The target, an antibiotic biosynthesis monooxygenase from Burkholderiales: MSIKFIVAIISTSAQHAEDVERALERAVPEVRKESGCLQYDLHRDQTRPGRFVMIERWRDAEALKAHGEAAAFKALSEVLSTRATLDIADLAAVV

The starting design, a 64-residue minibinder: SKYVKAFVAGADVEMPEDELEVYIRHRRRMAEGEDDEEEDEEEREYRRRVIPKLMPKAIQALAQ

Predicted complex (target, then binder):
Amino acid sequence: MSIKFIVAIISTSAQHAEDVERALERAVPEVRKESGCLQYDLHRDQTRPGRFVMIERWRDAEALKAHGEAAAFKALSEVLSTRATLDIADLAAVV
Amino acid sequence: SKYVKAFVAGADVEMPEDELEVYIRHRRRMAEGEDDEEEDEEEREYRRRVIPKLMPKAIQALAQ
């Protein structure tokens, strides 16, 4: 199985940006402990206030599946449910 | 209720049709701002129940 390259875009409003950023920050160390997590790095989009980007690499598809079922992601999803939208790109390297 | 397939967070996800309506409304609220008070507490509570269920399903679909 090949490495899963993921970009997750979290879009929120100025009203929710602080709560959303804190929730994302809290998730990072917990997600990085997941055995299949190779990369989980939180970024703030400098040109779009309230837009965050998580850059992720997972050992394989099973690792990504386990992440989606894990407590850290479920807790994050609860915070995002009324505060943000999540859009995910499942990537393959071109070069 | 009737089940439909919809594109959620980068993946096709199967869900009850009424939950799709919740998801669509959620995305509109986030895109248009939340200072509008048209959503009552019952609607907000239903959104809080539905949206967290959809995100793990989208991840599982991408992991297939």

The site combined a helical surface of the target, from L64 through F73 to R83, with the strand carrying T85 to I88. Binder A9 made a backbone hydrogen bond to target I88, the binder's first helix presented H26, R27 and M30 around the strand's beginning, and its second helix lay across the helical surface. All structures and binding outcomes described here were computed rather than measured.

There was reason to predict that H26→Y/M30→A/L62→F made binding far weaker. In the template, meaning the best design so far, H26 hydrogen-bonded to the backbone of target S81 and A84, M30 covered target T82 to T85, and L62 touched target I88. The variant had no reliable pose, and no single mutation could be blamed.

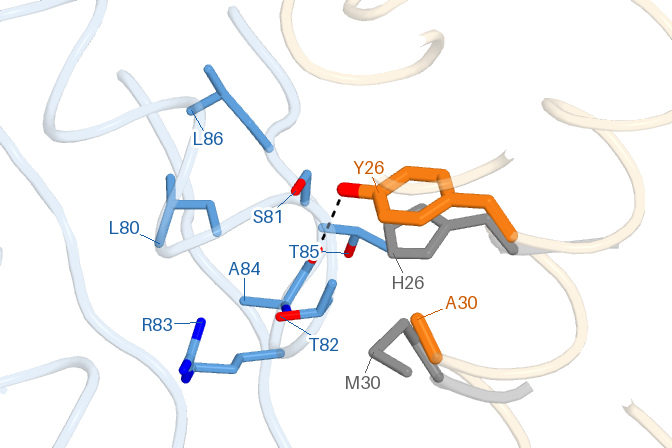
H26→Y/M30→A near target L80 to L86, with old side chains gray, new ones orange and target residues blue. These views use one predicted model apiece and draw its polar contacts as dashes; the text follows the consensus of the predictions, so the two can differ.

When M55→F was put into the binder, predicted affinity held. The ring kept methionine's contacts with target F73 and L86 and added S77, without evident benefit. The template was unchanged.

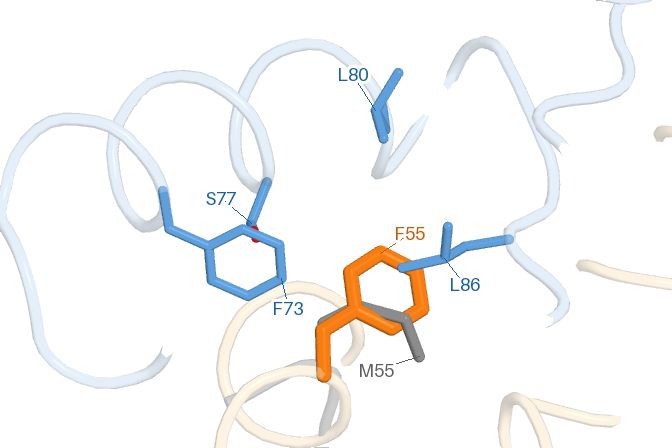
M55→F among target F73, S77, L80 and L86.

With G10→I/M30→A in place, the binder was predicted to bind far worse. No dependable pose emerged. Alanine may have been too short to cover target T82 to T85, or the binder loop may have needed the flexibility of G10, which only grazed target I88.

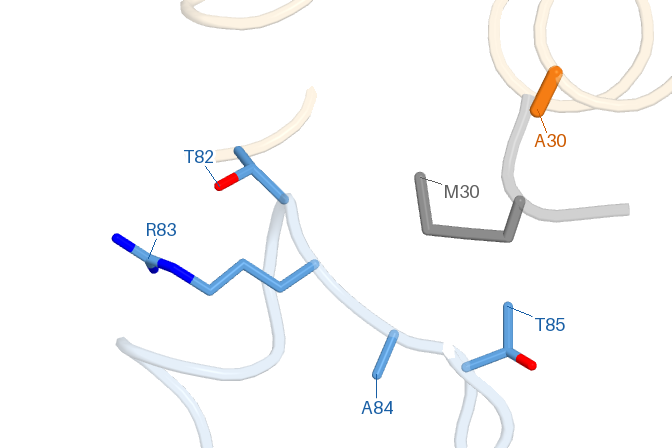
M30→A overlaid on the template pose, beside target T82 to T85.

For A9→R, modelled binding went down sharply. The template's A9 shared a backbone hydrogen bond with target I88. Such a close approach perhaps left no room for a long, charged side chain, though the variant could not be placed reliably.

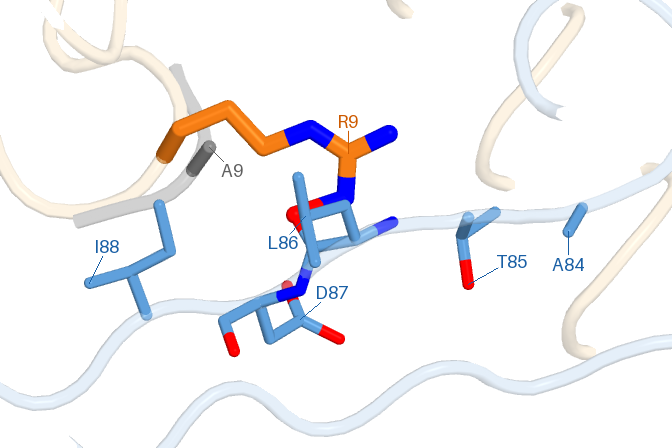
A9→R beside target A84 to I88.

The E34→D variant was expected to keep the template's affinity. Neither acid made steady target contact from this loop, and the mutation was not retained.

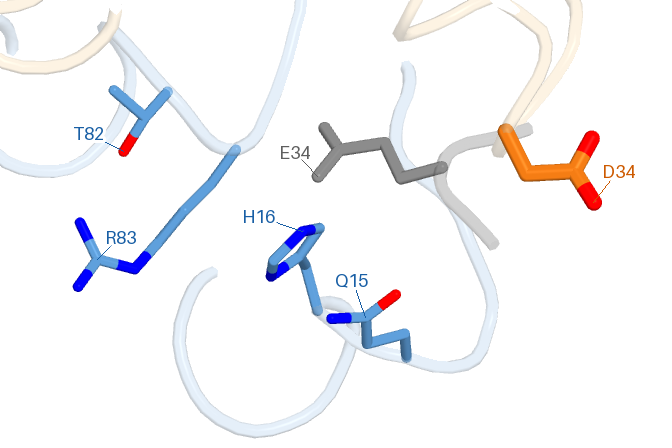
E34→D with target Q15, H16, T82 and R83.

There was reason to expect that M30→L/P56→A/A63→M made binding neither stronger nor weaker. Binder L30 kept target R83 and A84 but released T82 and T85, A56 lost proline's contact with target F73, and M63 additionally reached target G68. Packing also thinned elsewhere along the second helix. Gains and losses may have cancelled, and the template stayed.

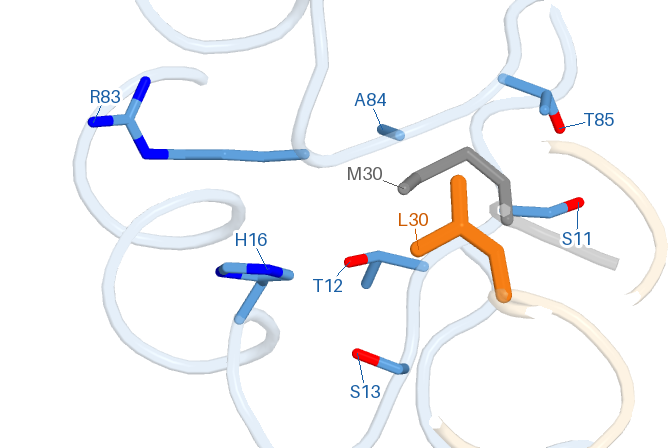
M30→L near target H16, R83, A84 and T85.

When M30→E/E34→S was introduced, predicted affinity fell steeply, leaving no trustworthy pose. Since binder E34 had no steady contact, the likelier cause was a charge replacing methionine's nonpolar packing against target T82 to T85.

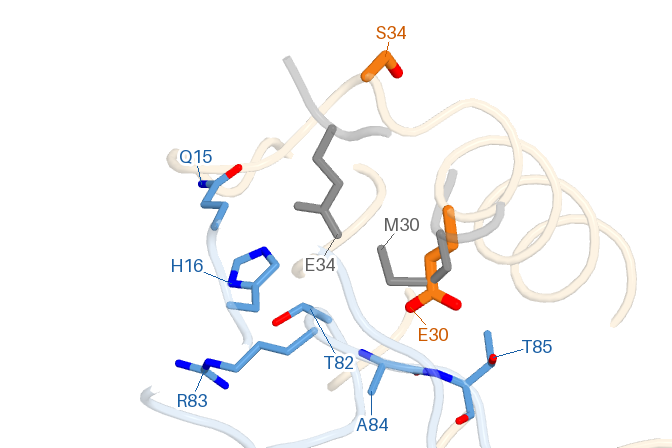
M30→E/E34→S overlaid on the template pose, near target Q15, H16 and T82 to T85.

With M30→R/A63→S in place, modelled binding was far worse and the pose uncertain. A positive charge may have suited binder position 30 no better than a negative one, although serine also brought polarity where A63 had rested against target L64 and K65.

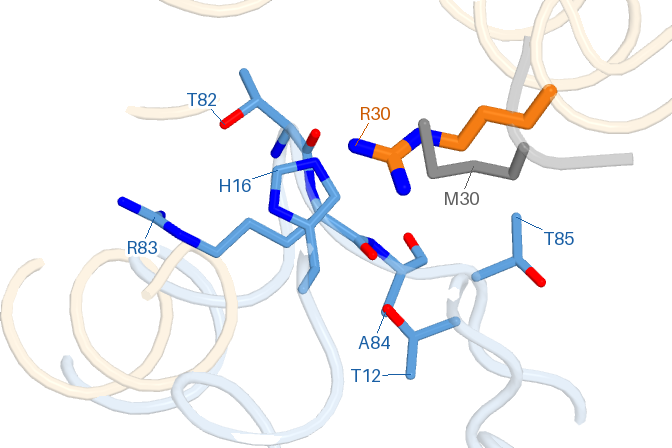
M30→R overlaid on the template pose, near target T12, H16 and T82 to T85.

For G10→V/R47→I, predicted binding dropped greatly, and no clear pose was found. Binder R47 had leaned on target T82, so its loss could have mattered. So could another β-branched residue at binder position 10, restricting the backbone beside A9.

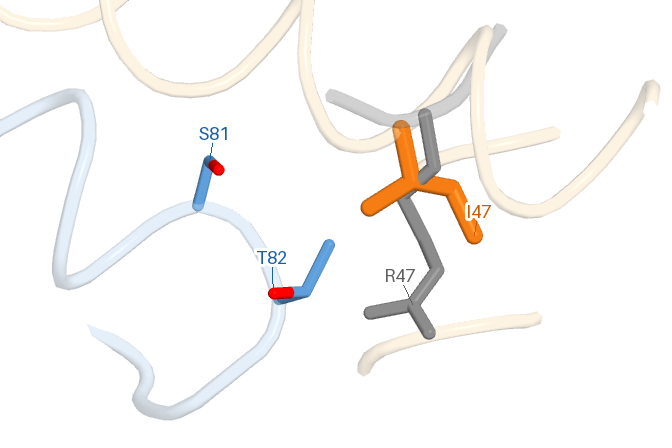
R47→I overlaid on the template pose, beside target S81 and T82.

The D12→P/H26→Y/M55→F variant was predicted to gain affinity, and became the template. Binder Y26 kept a hydrogen bond to the target A84 backbone and spread its ring over S81, A84 and T85, giving up histidine's S81 bond and T82 contact. Binder F55 again reached target S77, while P12 had no steady contact. Binder R47 and Q60 lost their hold on target T82 and E69, respectively. Because M55→F alone had been neutral, the gain probably involved tyrosine packing, stiffening by proline, or the combination.

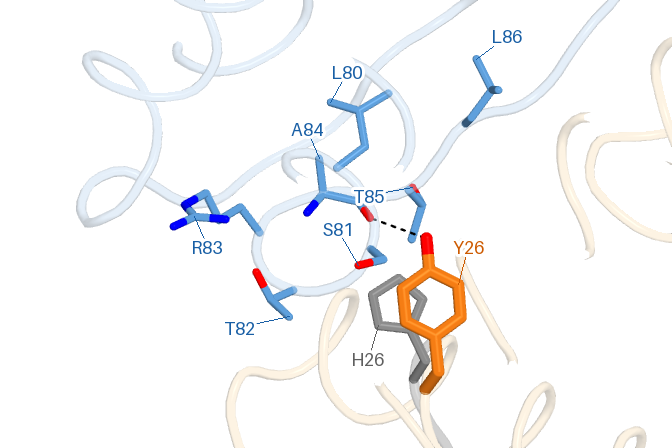
H26→Y beside target L80 to L86.

There was reason to expect that R27→S/F55→Y/I59→M made binding much weaker. Serine could hardly reproduce R27's salt bridge to target D87, tyrosine added a hydroxyl near target F73 and L86, and methionine replaced a branched side chain lying against target L64, G68 and F73. Any could have contributed, and no reliable pose distinguished them.

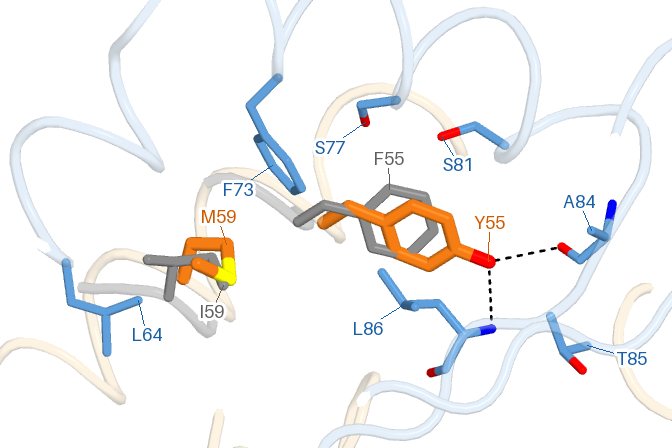
F55→Y/I59→M near target L64, F73, S77 and L86.

When I24→R/P56→I was put into the binder, computed affinity rose, and both mutations were carried forward. Binder P56 had touched only target F73, whereas I56 also reached G68 and K74, and binder Q60 regained its hydrogen bond to target E69. Position 24 made no steady contact either way, so broader packing, perhaps with a more regular helix, was the likelier explanation.

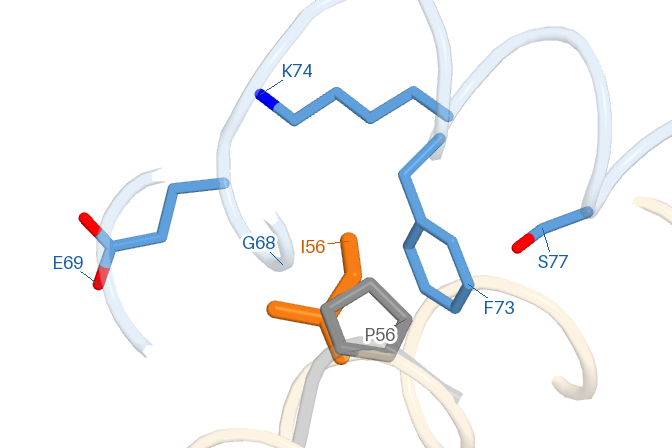
P56→I among target G68, E69, F73, K74 and S77.

With Q60→S in place, the binder was predicted to bind about the same. The shorter serine lost the hydrogen bond to target E69 and merely brushed K65 and E69, suggesting that the bond contributed little. The template kept Q60.

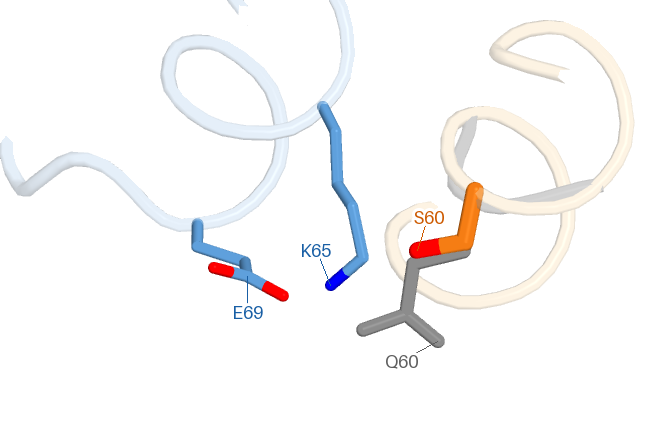
Q60→S beside target K65 and E69.

For R47→N, modelled binding went up, and the mutation joined the template. Arginine by now only grazed target S81 and T82, and asparagine only grazed S81, so the contacts did not explain the gain.

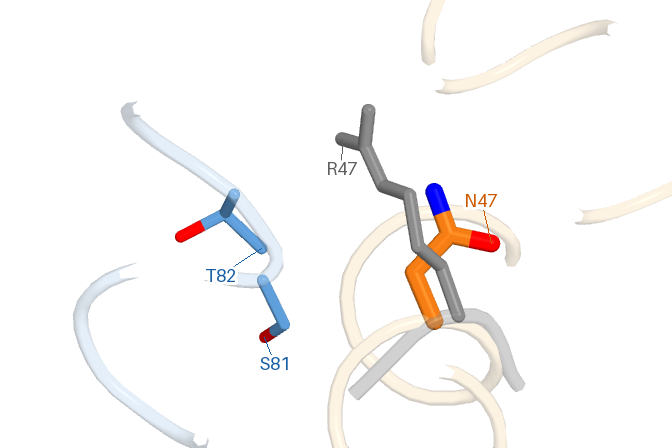
R47→N beside target S81 and T82.

The D40→E/P52→K/Q60→S variant was expected to keep the template's affinity, and was not adopted. Binder K52 retained target S77 but traded S81 for packing and a salt bridge with E78, which binder R48 also paired with. Binder S60 again lost the bond to target E69, and position 40 had no steady contact.

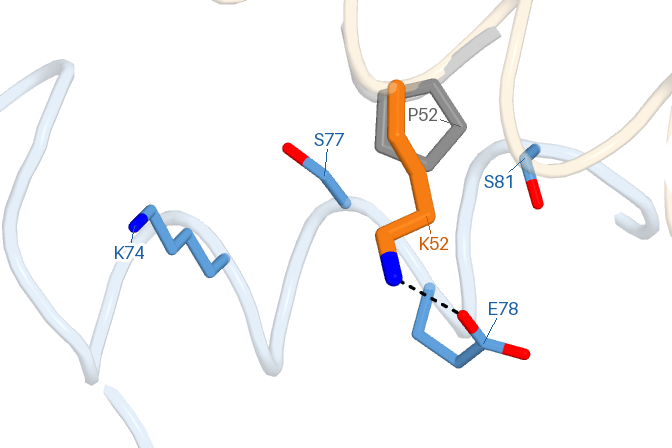
P52→K near target K74, S77, E78 and S81.

There was reason to expect that E32→N left binding much as it was. Neither residue engaged the target steadily, and the template kept E32.

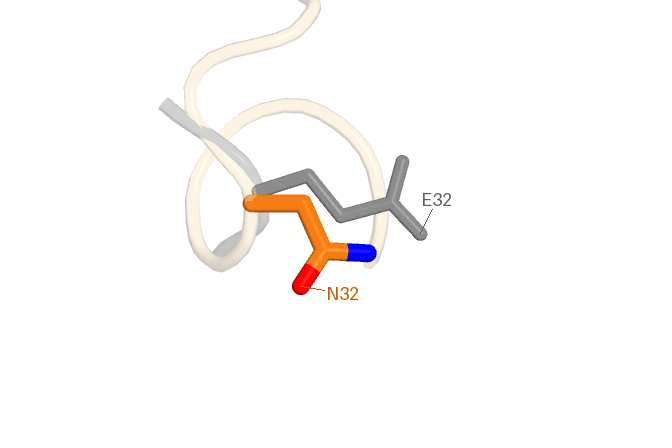
E32→N, with no target residue close enough to draw.

When P52→K was introduced alone, predicted affinity held, and the template stayed. The salt bridge to target E78 formed again and binder F55 reached target L80, but binder Y26 and I56 lost target S81 and G68, respectively. Surface ion pairs often barely repay the cost of shedding water, which may have applied here.

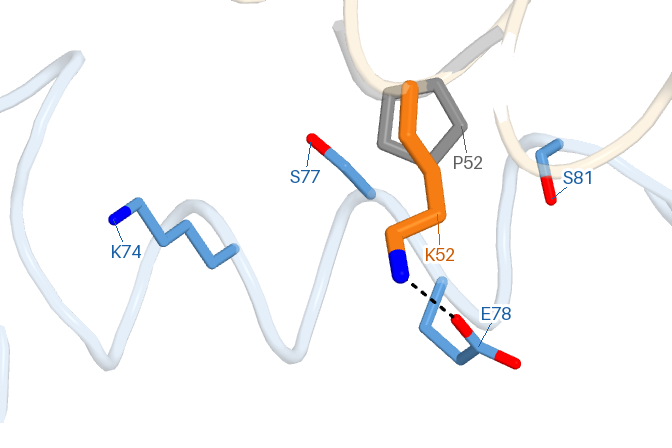
P52→K with target K74, S77, E78 and S81.

The best design carried D12→P/I24→R/H26→Y/R47→N/M55→F/P56→I and was predicted to bind far better than the start, with a confidently modelled interface: SKYVKAFVAGAPVEMPEDELEVYRRYRRRMAEGEDDEEEDEEEREYNRRVIPKLFIKAIQALAQ

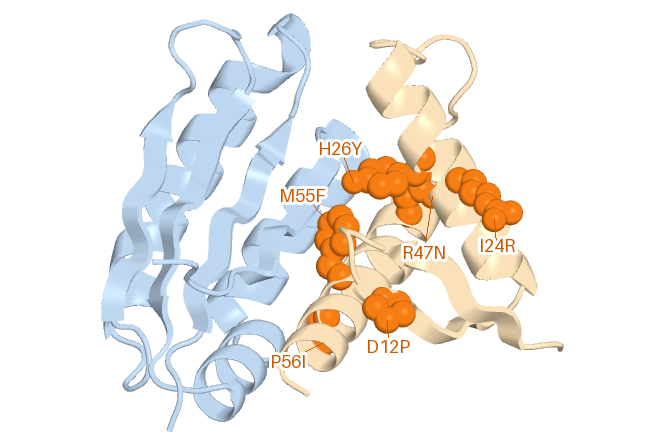
The final complex, with the target pale blue, the binder pale orange and side chains differing from the start as orange spheres.

Against this target, the predictions favored backbone recognition surrounded by close packing. Along the target strand, that meant a small binder residue at 9 bonded to target I88, tyrosine at 26 against target S81, A84 and T85, and methionine or leucine at 30 over target R83 and A84. Binder G10, R27 (paired with target D87) and L62 (against target I88 and D90) seemed worth preserving, although none was changed alone. Around target F73, the favored binder residues were hydrophobic: phenylalanine or methionine at 55 and isoleucine at 56 and 59. At the rim, asparagine was preferred to arginine at binder position 47.

The predictions argued against arginine at binder position 9 and, less cleanly because other mutations came with them, against β-branched residues at 10 and alanine or a charge at 30. Adding a salt bridge to target E78 or removing the hydrogen bond to target E69 made little predicted difference.